# Mutating a nanobody against an ACT domain-containing protein

The nanobody covered a mixed surface on an ACT domain-containing protein from Acuticoccus sediminis: a helix bearing leucines and arginines, the edge of a strand, and a loop in which an aspartate lay close to an isoleucine and a leucine. All structures and binding outcomes here were computed, and none was measured.

Target sequence: MNIIRFLSQDPTDDVMKVLGCLRRMNFALHDLTVTPGGGGRFRVRLEYEPDGILSADTFVARVATFHGIESVAASVVGSEEATLVAAPACGMAATARGAARGG

Starting nanobody: QVQLVETGGGLVQAGGSLRLSCVASGGTLDDYNVGWFRQAPGKERDFVAGIGADDGSTYYQDSVKGRFTISRDNAKNTVYLQMNSLKPEDTAVYYCKARKVGPDLFIRGPIVWGRGTLVTVSS

Folding the sequences together gives this model.
């Protein structure tokens, strides 16, 4: 199971772009979380599984090119969970959620 | 159900070129992501190149960038791997792998592998 995290000031538009990219690459969505991060930004967390042809690194690199998407971080669920970008100092912490490995 | 057959493998001298073909039957490759993988003796199967179904975006392992080109011809139901400037370390069995685009964001379609074609690059 793969995780991508990022910050967004316009999460509706940015999540739609990211989901569109996920769909075009035939990656499977497992979970999507959007939470306020302070300073007019939202923390977005997406759990997904690659298609076994195209790589997760390719997807992450593509998302990092999207206008308005900031602080892109990637990790794998079930190993370290906490390799992701920390939340802003206002008390909203970015934390990895534990999950079973994808299939 | 789609079936894949690789052709075009063979013996070639270093610096030479080969073009591999991955031909599909029993269905179309139009809605499949397709990749080439290779396995050298005693090694694990490694990604070489991939091509997306939607926009035709291509992806390459660093060691083959600039030398190999993946392409898709949907009219011929075929994906190609043009291999130029071949090196002895490119010697491997080359496999075509495809995965059908799923019906939605939650489900991916089935995976199909070809039988492989041997490429030998002599010095």
């Amino acid at each position: 199971m793969n995780i991508i995290r990022f910050l967004s000031q316009d999460p509706t538009d940015d999540v739609m772009k990211v989901l569109g990219c996920l769909r075009r690459m035939n990656f499977a969505l497992h979970d999507l979380t959007v939470t306020p991060g302070g300073g007019g930004r939202f923390r977005v967390r997406l759990e997904y599984e690659p298609d076994g042809i195209l790589s997760a690194d390719t997807f992450v690199a593509r998302v990092a090119t999207f206008h308005g998407i900031e602080s892109v971080a990637a990790s794998v669920v079930g190993s370290e969970e906490a390799t992701l970008v920390a939340a802003p100092a206002c008390g909203m912490a970015a934390t990895a959620r534990g999950a079973a490995r994808g299939g | 159900q789609v079936q894949l057959v690789e052709t075009g493998g063979g013996l070639v001298q270093a610096g030479g070129s080969l073009r591999l073909s991955c031909v599909a039957s029993g269905g179309t490759l139009d809605d499949y992501n397709v990749g080439w993988f290779r396995q050298a003796p005693g090694k694990e199967r490694d990604f070489v190149a991939g091509i997306g179904a939607d926009d035709g975006s291509t992806y390459y392992q660093d060691s083959v960038k600039g030398r190999f080109t993946i392409s898709r011809d949907n009219a011929k139901n075929t994906v190609y791997l043009q291999m130029n400037s071949l090196k002895p370390e490119d010697t491997a069995v080359y496999y075509c792998k495809a995965r059908k685009v799923g019906p939605d964001l939650f489900i991916r379609g089935p995976i199909v592998w070809g039988r492989g074609t041997l490429v030998t690059v002599s010095s």

Residues were numbered sequentially along each chain, without an antibody scheme. Initially, the binder's CDR3 loop reached from target Leu22 and Arg23 across Leu29 to the loop around Asp51. CDR1 met target Met25 and that same loop, while CDR2 touched target Arg24, Leu54 and Thr58. Each mutant was built on, and compared with, the best design so far, called the baseline. All mutations were in the binder.

## Tyr59 to Phe and Lys100 to Tyr

The mutant with Tyr59 to Phe and Lys100 to Tyr looked like a large step backward in predicted binding. In CDR2, Tyr59 had rested against target Leu54 and Thr58, and in CDR3 the Lys100 backbone had hydrogen-bonded to target Asn26. The mutant could not be placed reliably, so the costs of losing a hydroxyl and adding a ring remained unresolved.

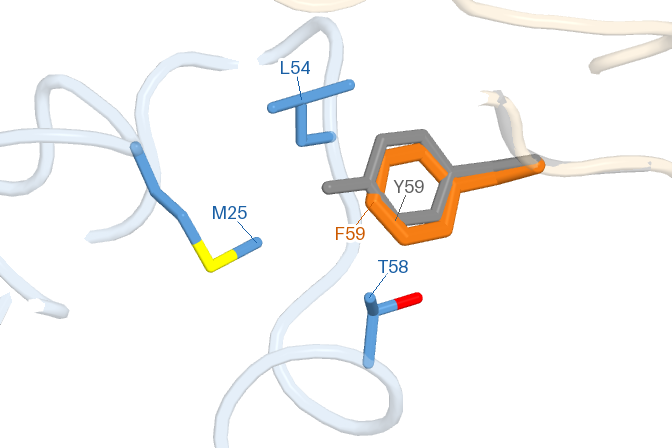
Tyr59 to Phe, overlaid on the earlier pose near target Met25, Leu54 and Thr58, with the old side chain gray, the new one orange and target residues blue. In every panel, a dashed line is a polar contact in that particular model; the text counts only contacts that most of the models share.

## Asn33 to Tyr and Leu105 to Asp

Asn33 to Tyr and Leu105 to Asp gave a much poorer predicted binder than the baseline. Asn33 in CDR1 had hydrogen-bonded to target Asp51 and the Met25 backbone, while Leu105 in CDR3 had leaned on target Leu22 and Arg23. No dependable complex emerged. A ring may have crowded the polar site, or a carboxylate may have suited the nonpolar one badly.

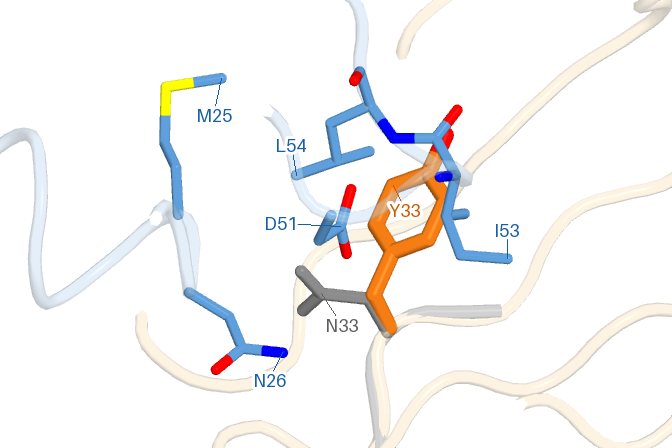
Asn33 to Tyr, overlaid on the earlier pose near target Met25, Asp51 and Ile53.

## Val34 to Ile and Gly52 to Asp

The computed binding outcome for Val34 to Ile with Gly52 to Asp was a large loss. Val34 in CDR1 had only grazed target Ile53, and Gly52 in CDR2 had made no lasting contact. The mutant's placement was uncertain, and those sparse contacts did not explain the loss.

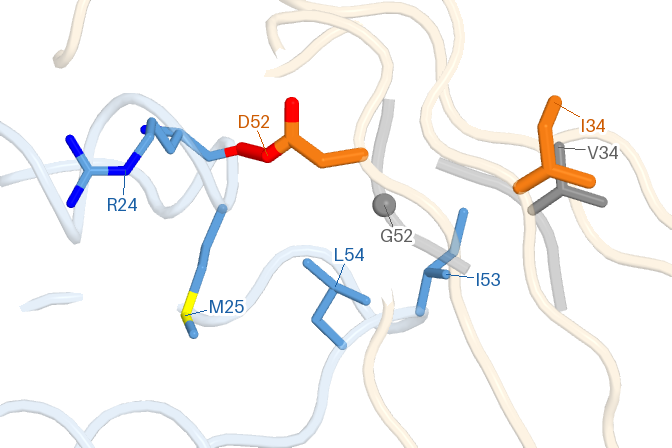
Gly52 to Asp and Val34 to Ile, with target Arg24, Met25, Ile53 and Leu54.

## Val101 to Ile and Leu105 to Ile

With Val101 to Ile and Leu105 to Ile, modelled binding was stronger than in the baseline. In CDR3, Ile101 touched target Asn26 as valine had. Ile105 kept leucine's contacts with target Leu22 and Arg23 and its backbone hydrogen bond to Leu29, and added packing against Leu19 and Leu29. Its different branching probably fitted this leucine patch better, although the mutations were not separated. Both were carried forward.

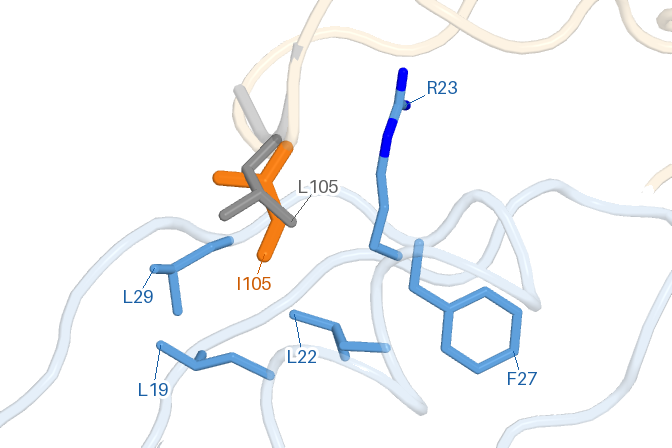
Leu105 to Ile near target Leu19, Leu22, Arg23 and Leu29, with the old binder overlaid on the new pose.

## Pro103 to Tyr and Ile105 to Trp

Pro103 to Tyr with Ile105 to Trp looked like a step backward in the prediction. CDR3 position 103 only brushed target Arg23 before and after. Trp105 touched target Leu29 but lost the backbone bond and the helix contacts, suggesting that the indole was too bulky. Other contacts rearranged, including a new salt bridge from binder Asp55 to target Arg24, without making up the difference.

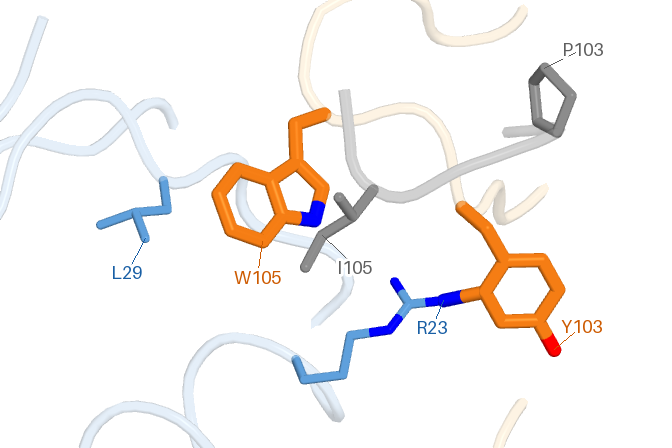
Ile105 to Trp and Pro103 to Tyr near target Arg23 and Leu29, with the old binder overlaid on the new pose.

## Ile105 to Val and Phe106 to Leu

Ile105 to Val and Phe106 to Leu made a poorer predicted binder. The pose shifted: Val105 left the leucine patch and merely skimmed target Ala28, while Leu106 lost the contact that phenylalanine had made with target Leu29. The smaller side chains may have been too little to anchor this stretch of CDR3.

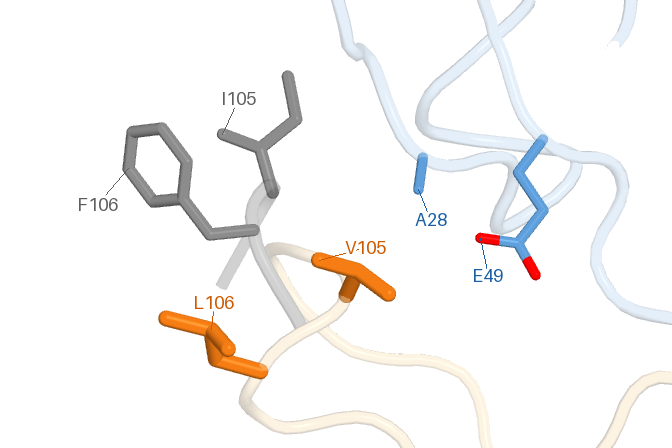
Ile105 to Val and Phe106 to Leu near target Ala28 and Glu49, with the old binder overlaid on the new pose.

## Gly35 to Asn and Tyr59 to Gly

For Gly35 to Asn with Tyr59 to Gly, the computed outcome was a large loss. Gly35 in CDR1 had lain just within reach of target Ile53. In this baseline, Tyr59 had covered target Leu54 and Thr58 and hydrogen-bonded to Arg62. With no trustworthy pose for the mutant, crowding at 35 and removal of the ring at 59 both remained plausible causes.

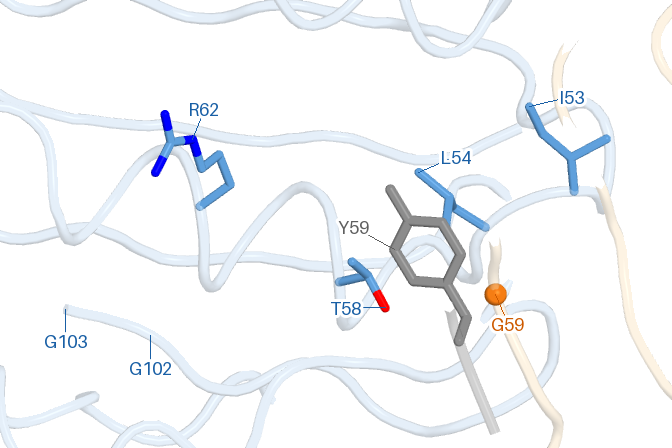
Tyr59 to Gly, with target Ile53, Leu54, Thr58 and Arg62.

## Arg99 to Lys and Asp104 to Glu

With Arg99 to Lys and Asp104 to Glu, predicted binding was far weaker. Arg99 in CDR3 had hydrogen-bonded to the target Asp51 backbone and lain against Ile53, and the binder's Asp104 backbone had bonded to target Arg23. The mutant found no reliable binding position. Both charges were preserved, so side-chain length or geometry probably mattered.

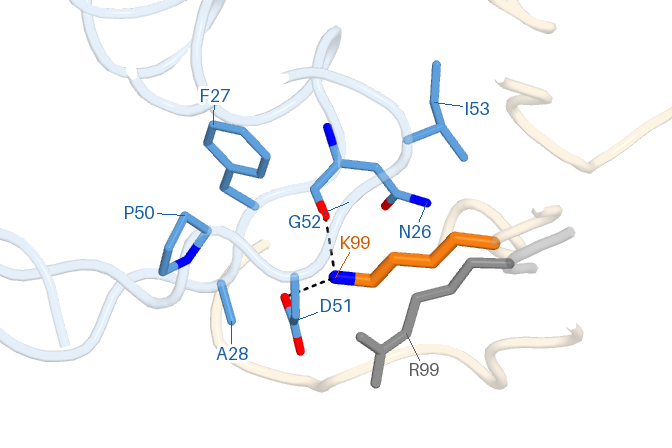
Arg99 to Lys, with target Asn26, Asp51 and Ile53.

## Gly52 to Leu and Tyr59 to His

The mutant with Gly52 to Leu and Tyr59 to His looked like an improvement in predicted binding. Where glycine had offered no steady contact, Leu52 settled against target Met25 and Leu54. His59 kept target Leu54 but gave up Thr58 and the Arg62 hydrogen bond. Framework residues Phe37 and Phe47 also gained contact with target Ile53 and Leu54, respectively. The added nonpolar packing plausibly outweighed the losses, and both mutations entered the baseline.

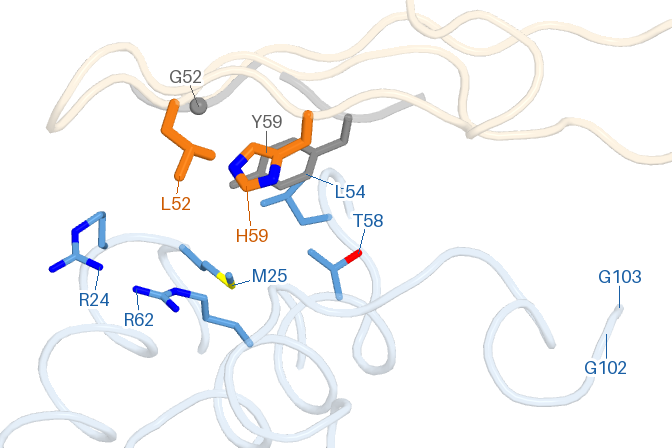
Tyr59 to His and Gly52 to Leu, with target Met25, Leu54, Thr58 and Arg62.

## Gly102 to Ser

Gly102 to Ser gave a much poorer predicted binder. The CDR3 backbone here kept its hydrogen bond to target Asn26 but lost the one to Arg23. Binder Asp104 also released target Arg23, and binder Ile105 lost target Leu19. Glycine probably allowed a loop shape or close approach that serine could not match.

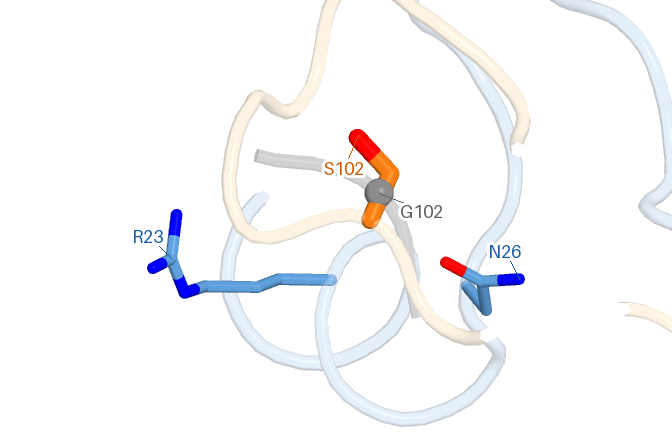
Gly102 to Ser, with target Arg23 and Asn26.

## Asn33 to Leu and Arg99 to Leu

The modelled outcome for Asn33 to Leu with Arg99 to Leu was a large loss. Both original residues had hydrogen-bonded to target Asp51, which leucine side chains cannot do. That aspartate may have been left short of polar partners, though the mutant's pose was too uncertain to show it.

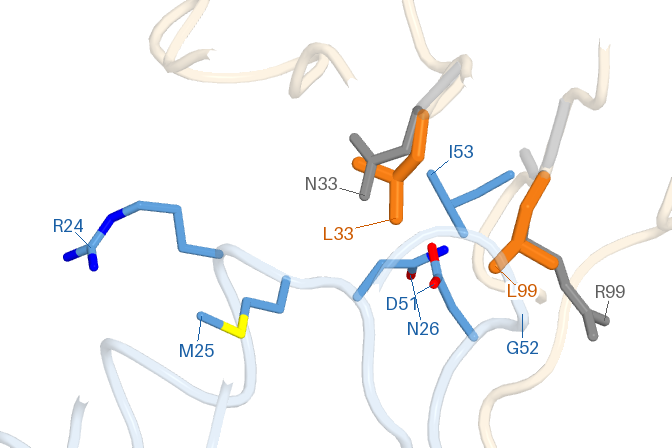
Asn33 to Leu and Arg99 to Leu, overlaid on the earlier pose near target Met25, Asp51 and Ile53.

## Ala98 to Tyr and Asp104 to Ser

With Ala98 to Tyr and Asp104 to Ser, computed binding was weaker. These CDR3 positions kept their contacts, a glancing one from 98 to target Ile53 and a backbone bond from 104 to target Arg23. The cost may have been indirect, since binder Asn33 lost packing against target Ile53, as did binder Lys97 against target Gly52.

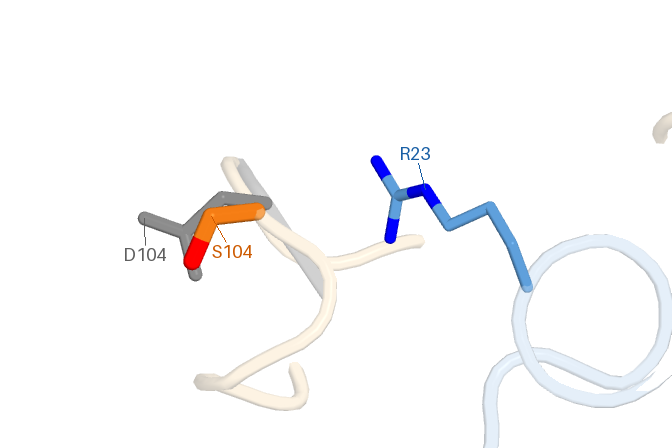
Asp104 to Ser, with target Arg23.

## Leu52 to Asp and Ile105 to Leu

Leu52 to Asp with Ile105 to Leu looked like a large step backward in the prediction. Asp52 lost target Met25 and scarcely reached Leu54, while Leu105 gave up packing against target Leu19 and Leu29. Thinning both nonpolar patches at once probably accounted for the loss.

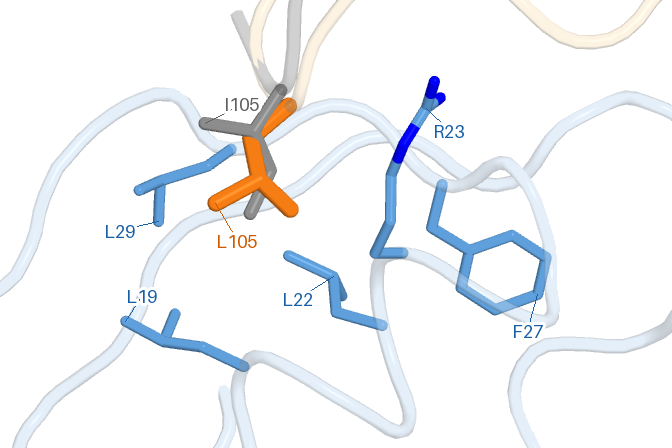
Ile105 to Leu, with target Leu19, Leu22, Arg23 and Leu29.

## Asp54 to Ser

Asp54 to Ser made a better predicted binder than the baseline. This CDR2 aspartate had rested against target Arg24 without forming a salt bridge. Serine kept the contact and added a hydrogen bond to that arginine's backbone, suggesting that a small hydroxyl suited the spot better than a negative charge. Ser54 was carried forward.

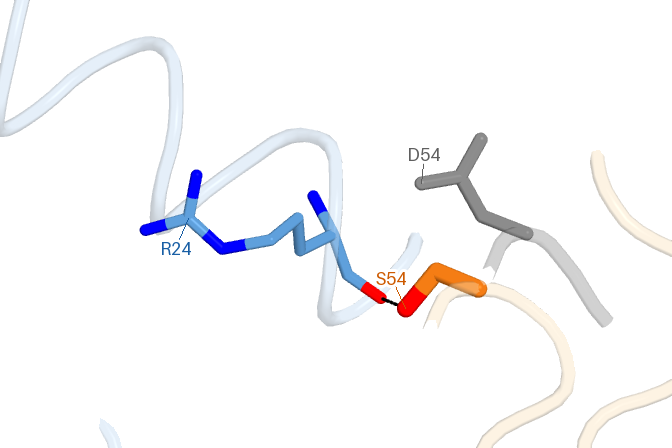
Asp54 to Ser, with target Arg24.

## Asp104 to Glu and Ile105 to Val

For Asp104 to Glu with Ile105 to Val, the predicted outcome was a large loss. Glu104 lost the backbone bond to target Arg23, and Val105 retained only its packing against target Leu29. As in the earlier Val105 mutant, this segment seemed to lose its hold on the helix.

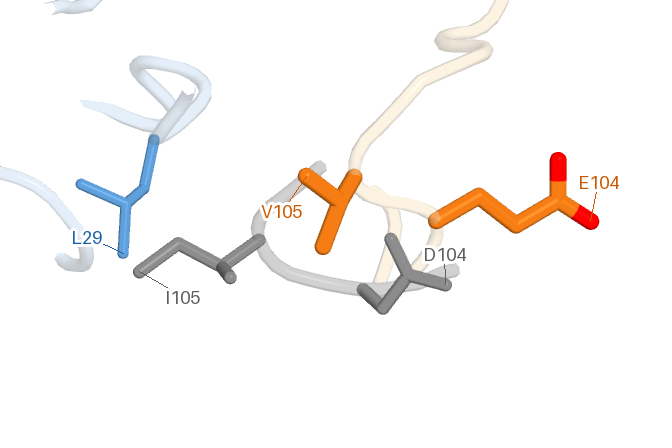
Ile105 to Val and Asp104 to Glu near target Leu29, with the old binder overlaid on the new pose.

## Arg99 to Pro

In the Arg99 to Pro mutant, modelled binding was weaker. Proline still touched target Asp51 and Ile53 but made no hydrogen bond to the Asp51 backbone. Binder Arg108 also lost its bond to the target Pro50 backbone. Packing alone apparently could not replace the arginine.

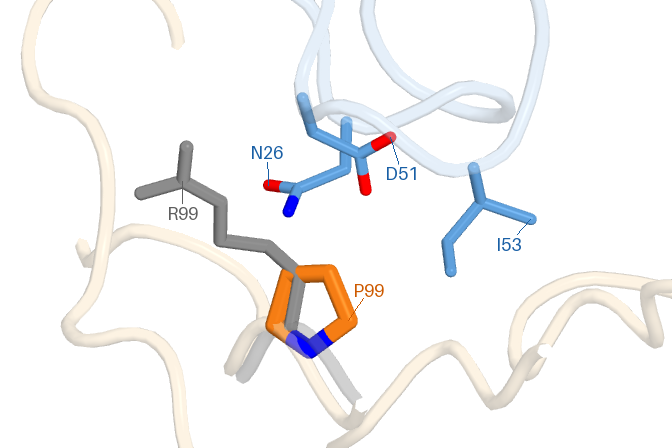
Arg99 to Pro, with target Asn26, Asp51 and Ile53.

## Asp104 to Tyr

The Asp104 to Tyr mutant looked like a step backward in computed binding. The backbone hydrogen bond to target Arg23 gave way to a faint contact. Aspartate may have helped shape the loop, an inference consistent with the poorer Glu104 and Ser104 mutants.

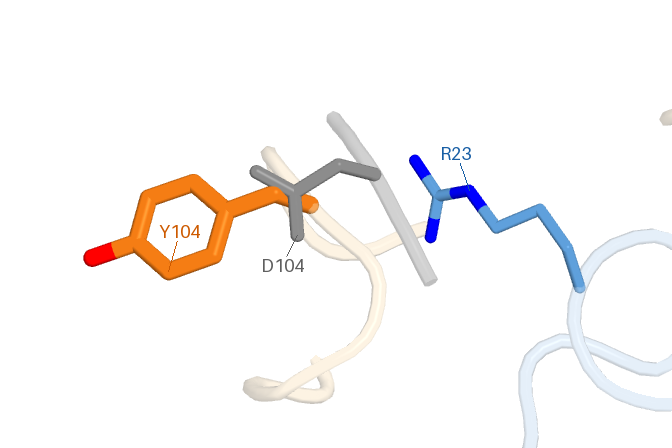
Asp104 to Tyr, with target Arg23.

## Val34 to Ile and Leu52 to Thr

Val34 to Ile and Leu52 to Thr gave a poorer predicted binder. Position 34 stayed at the fringe of target Ile53. Thr52 lost target Met25 and only grazed Arg24 and Leu54, and binder Phe47 lost target Leu54. Threonine was probably too short and polar to stand in for leucine.

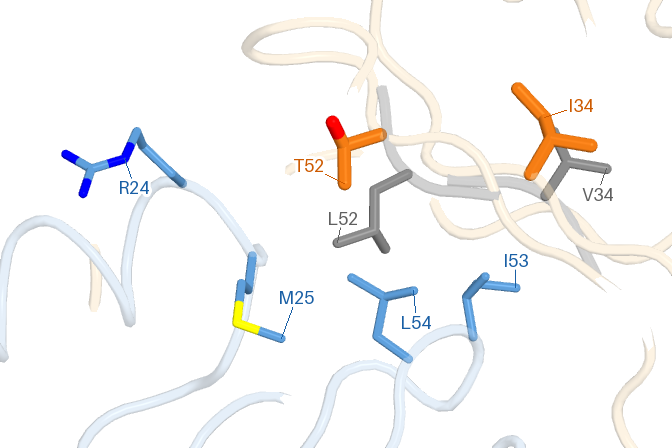
Leu52 to Thr and Val34 to Ile, with target Arg24, Met25, Ile53 and Leu54.

## Asp55 to Asn and Ile101 to Phe

With Asp55 to Asn and Ile101 to Phe, predicted binding was weaker. CDR2 position 55 brushed target Arg24 either way. Phe101 kept target Asn26 and added Arg23, but neighboring binder Gly102 lost its backbone bond to Asn26. The ring may have gained its contact by displacing the loop.

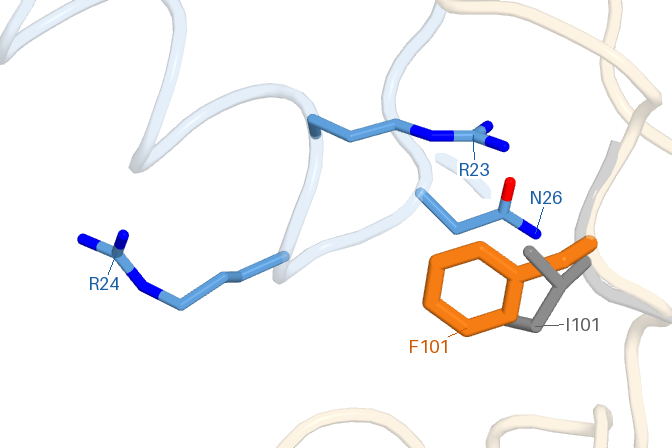
Ile101 to Phe, with target Arg23, Arg24 and Asn26.

## The final design and what the predictions favored

The best design carried Gly52 to Leu, Asp54 to Ser, Tyr59 to His, Val101 to Ile and Leu105 to Ile. It was predicted to bind far better than the start, with a confidently modelled interface.

Final nanobody: QVQLVETGGGLVQAGGSLRLSCVASGGTLDDYNVGWFRQAPGKERDFVAGILASDGSTHYQDSVKGRFTISRDNAKNTVYLQMNSLKPEDTAVYYCKARKIGPDIFIRGPIVWGRGTLVTVSS

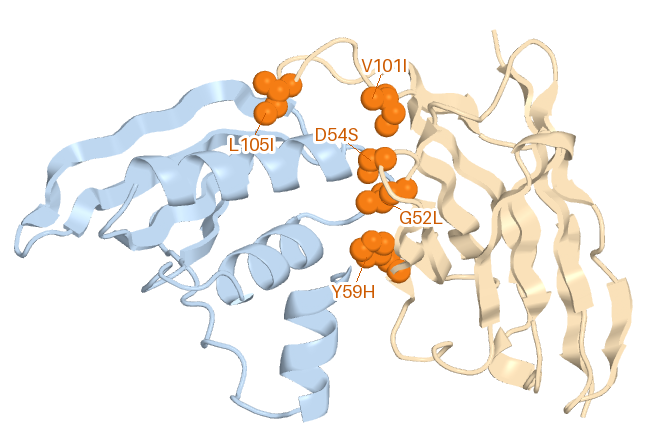
The final complex, with the target pale blue, the binder pale orange and side chains that differ from the start as orange spheres.

The predictions favored medium-sized aliphatic side chains on the nonpolar patches: binder Ile105 against target Leu19, Leu22 and Leu29, and binder Leu52 against target Met25 and Leu54. Binder Phe106, Phe37, Phe47 and His59 added ring contacts around them. A small hydroxyl at binder position 54 suited the target Arg24 backbone, the only gain isolated by a single mutation.

Around target Asp51, the favored designs kept the hydrogen-bonding side chains of binder Asn33, Lys97 and Arg99, along with the salt bridge from binder Arg108 to target Glu49. They also kept binder Gly102 and Asp104, whose backbones held target Arg23.

The predictions argued against replacing binder Arg99, Gly102 or Asp104. Less directly, because those mutations came in pairs, they disfavored a smaller, much bulkier or charged residue at binder position 105, a short polar one at 52, an aromatic ring at 101, and leucine or tyrosine at 33.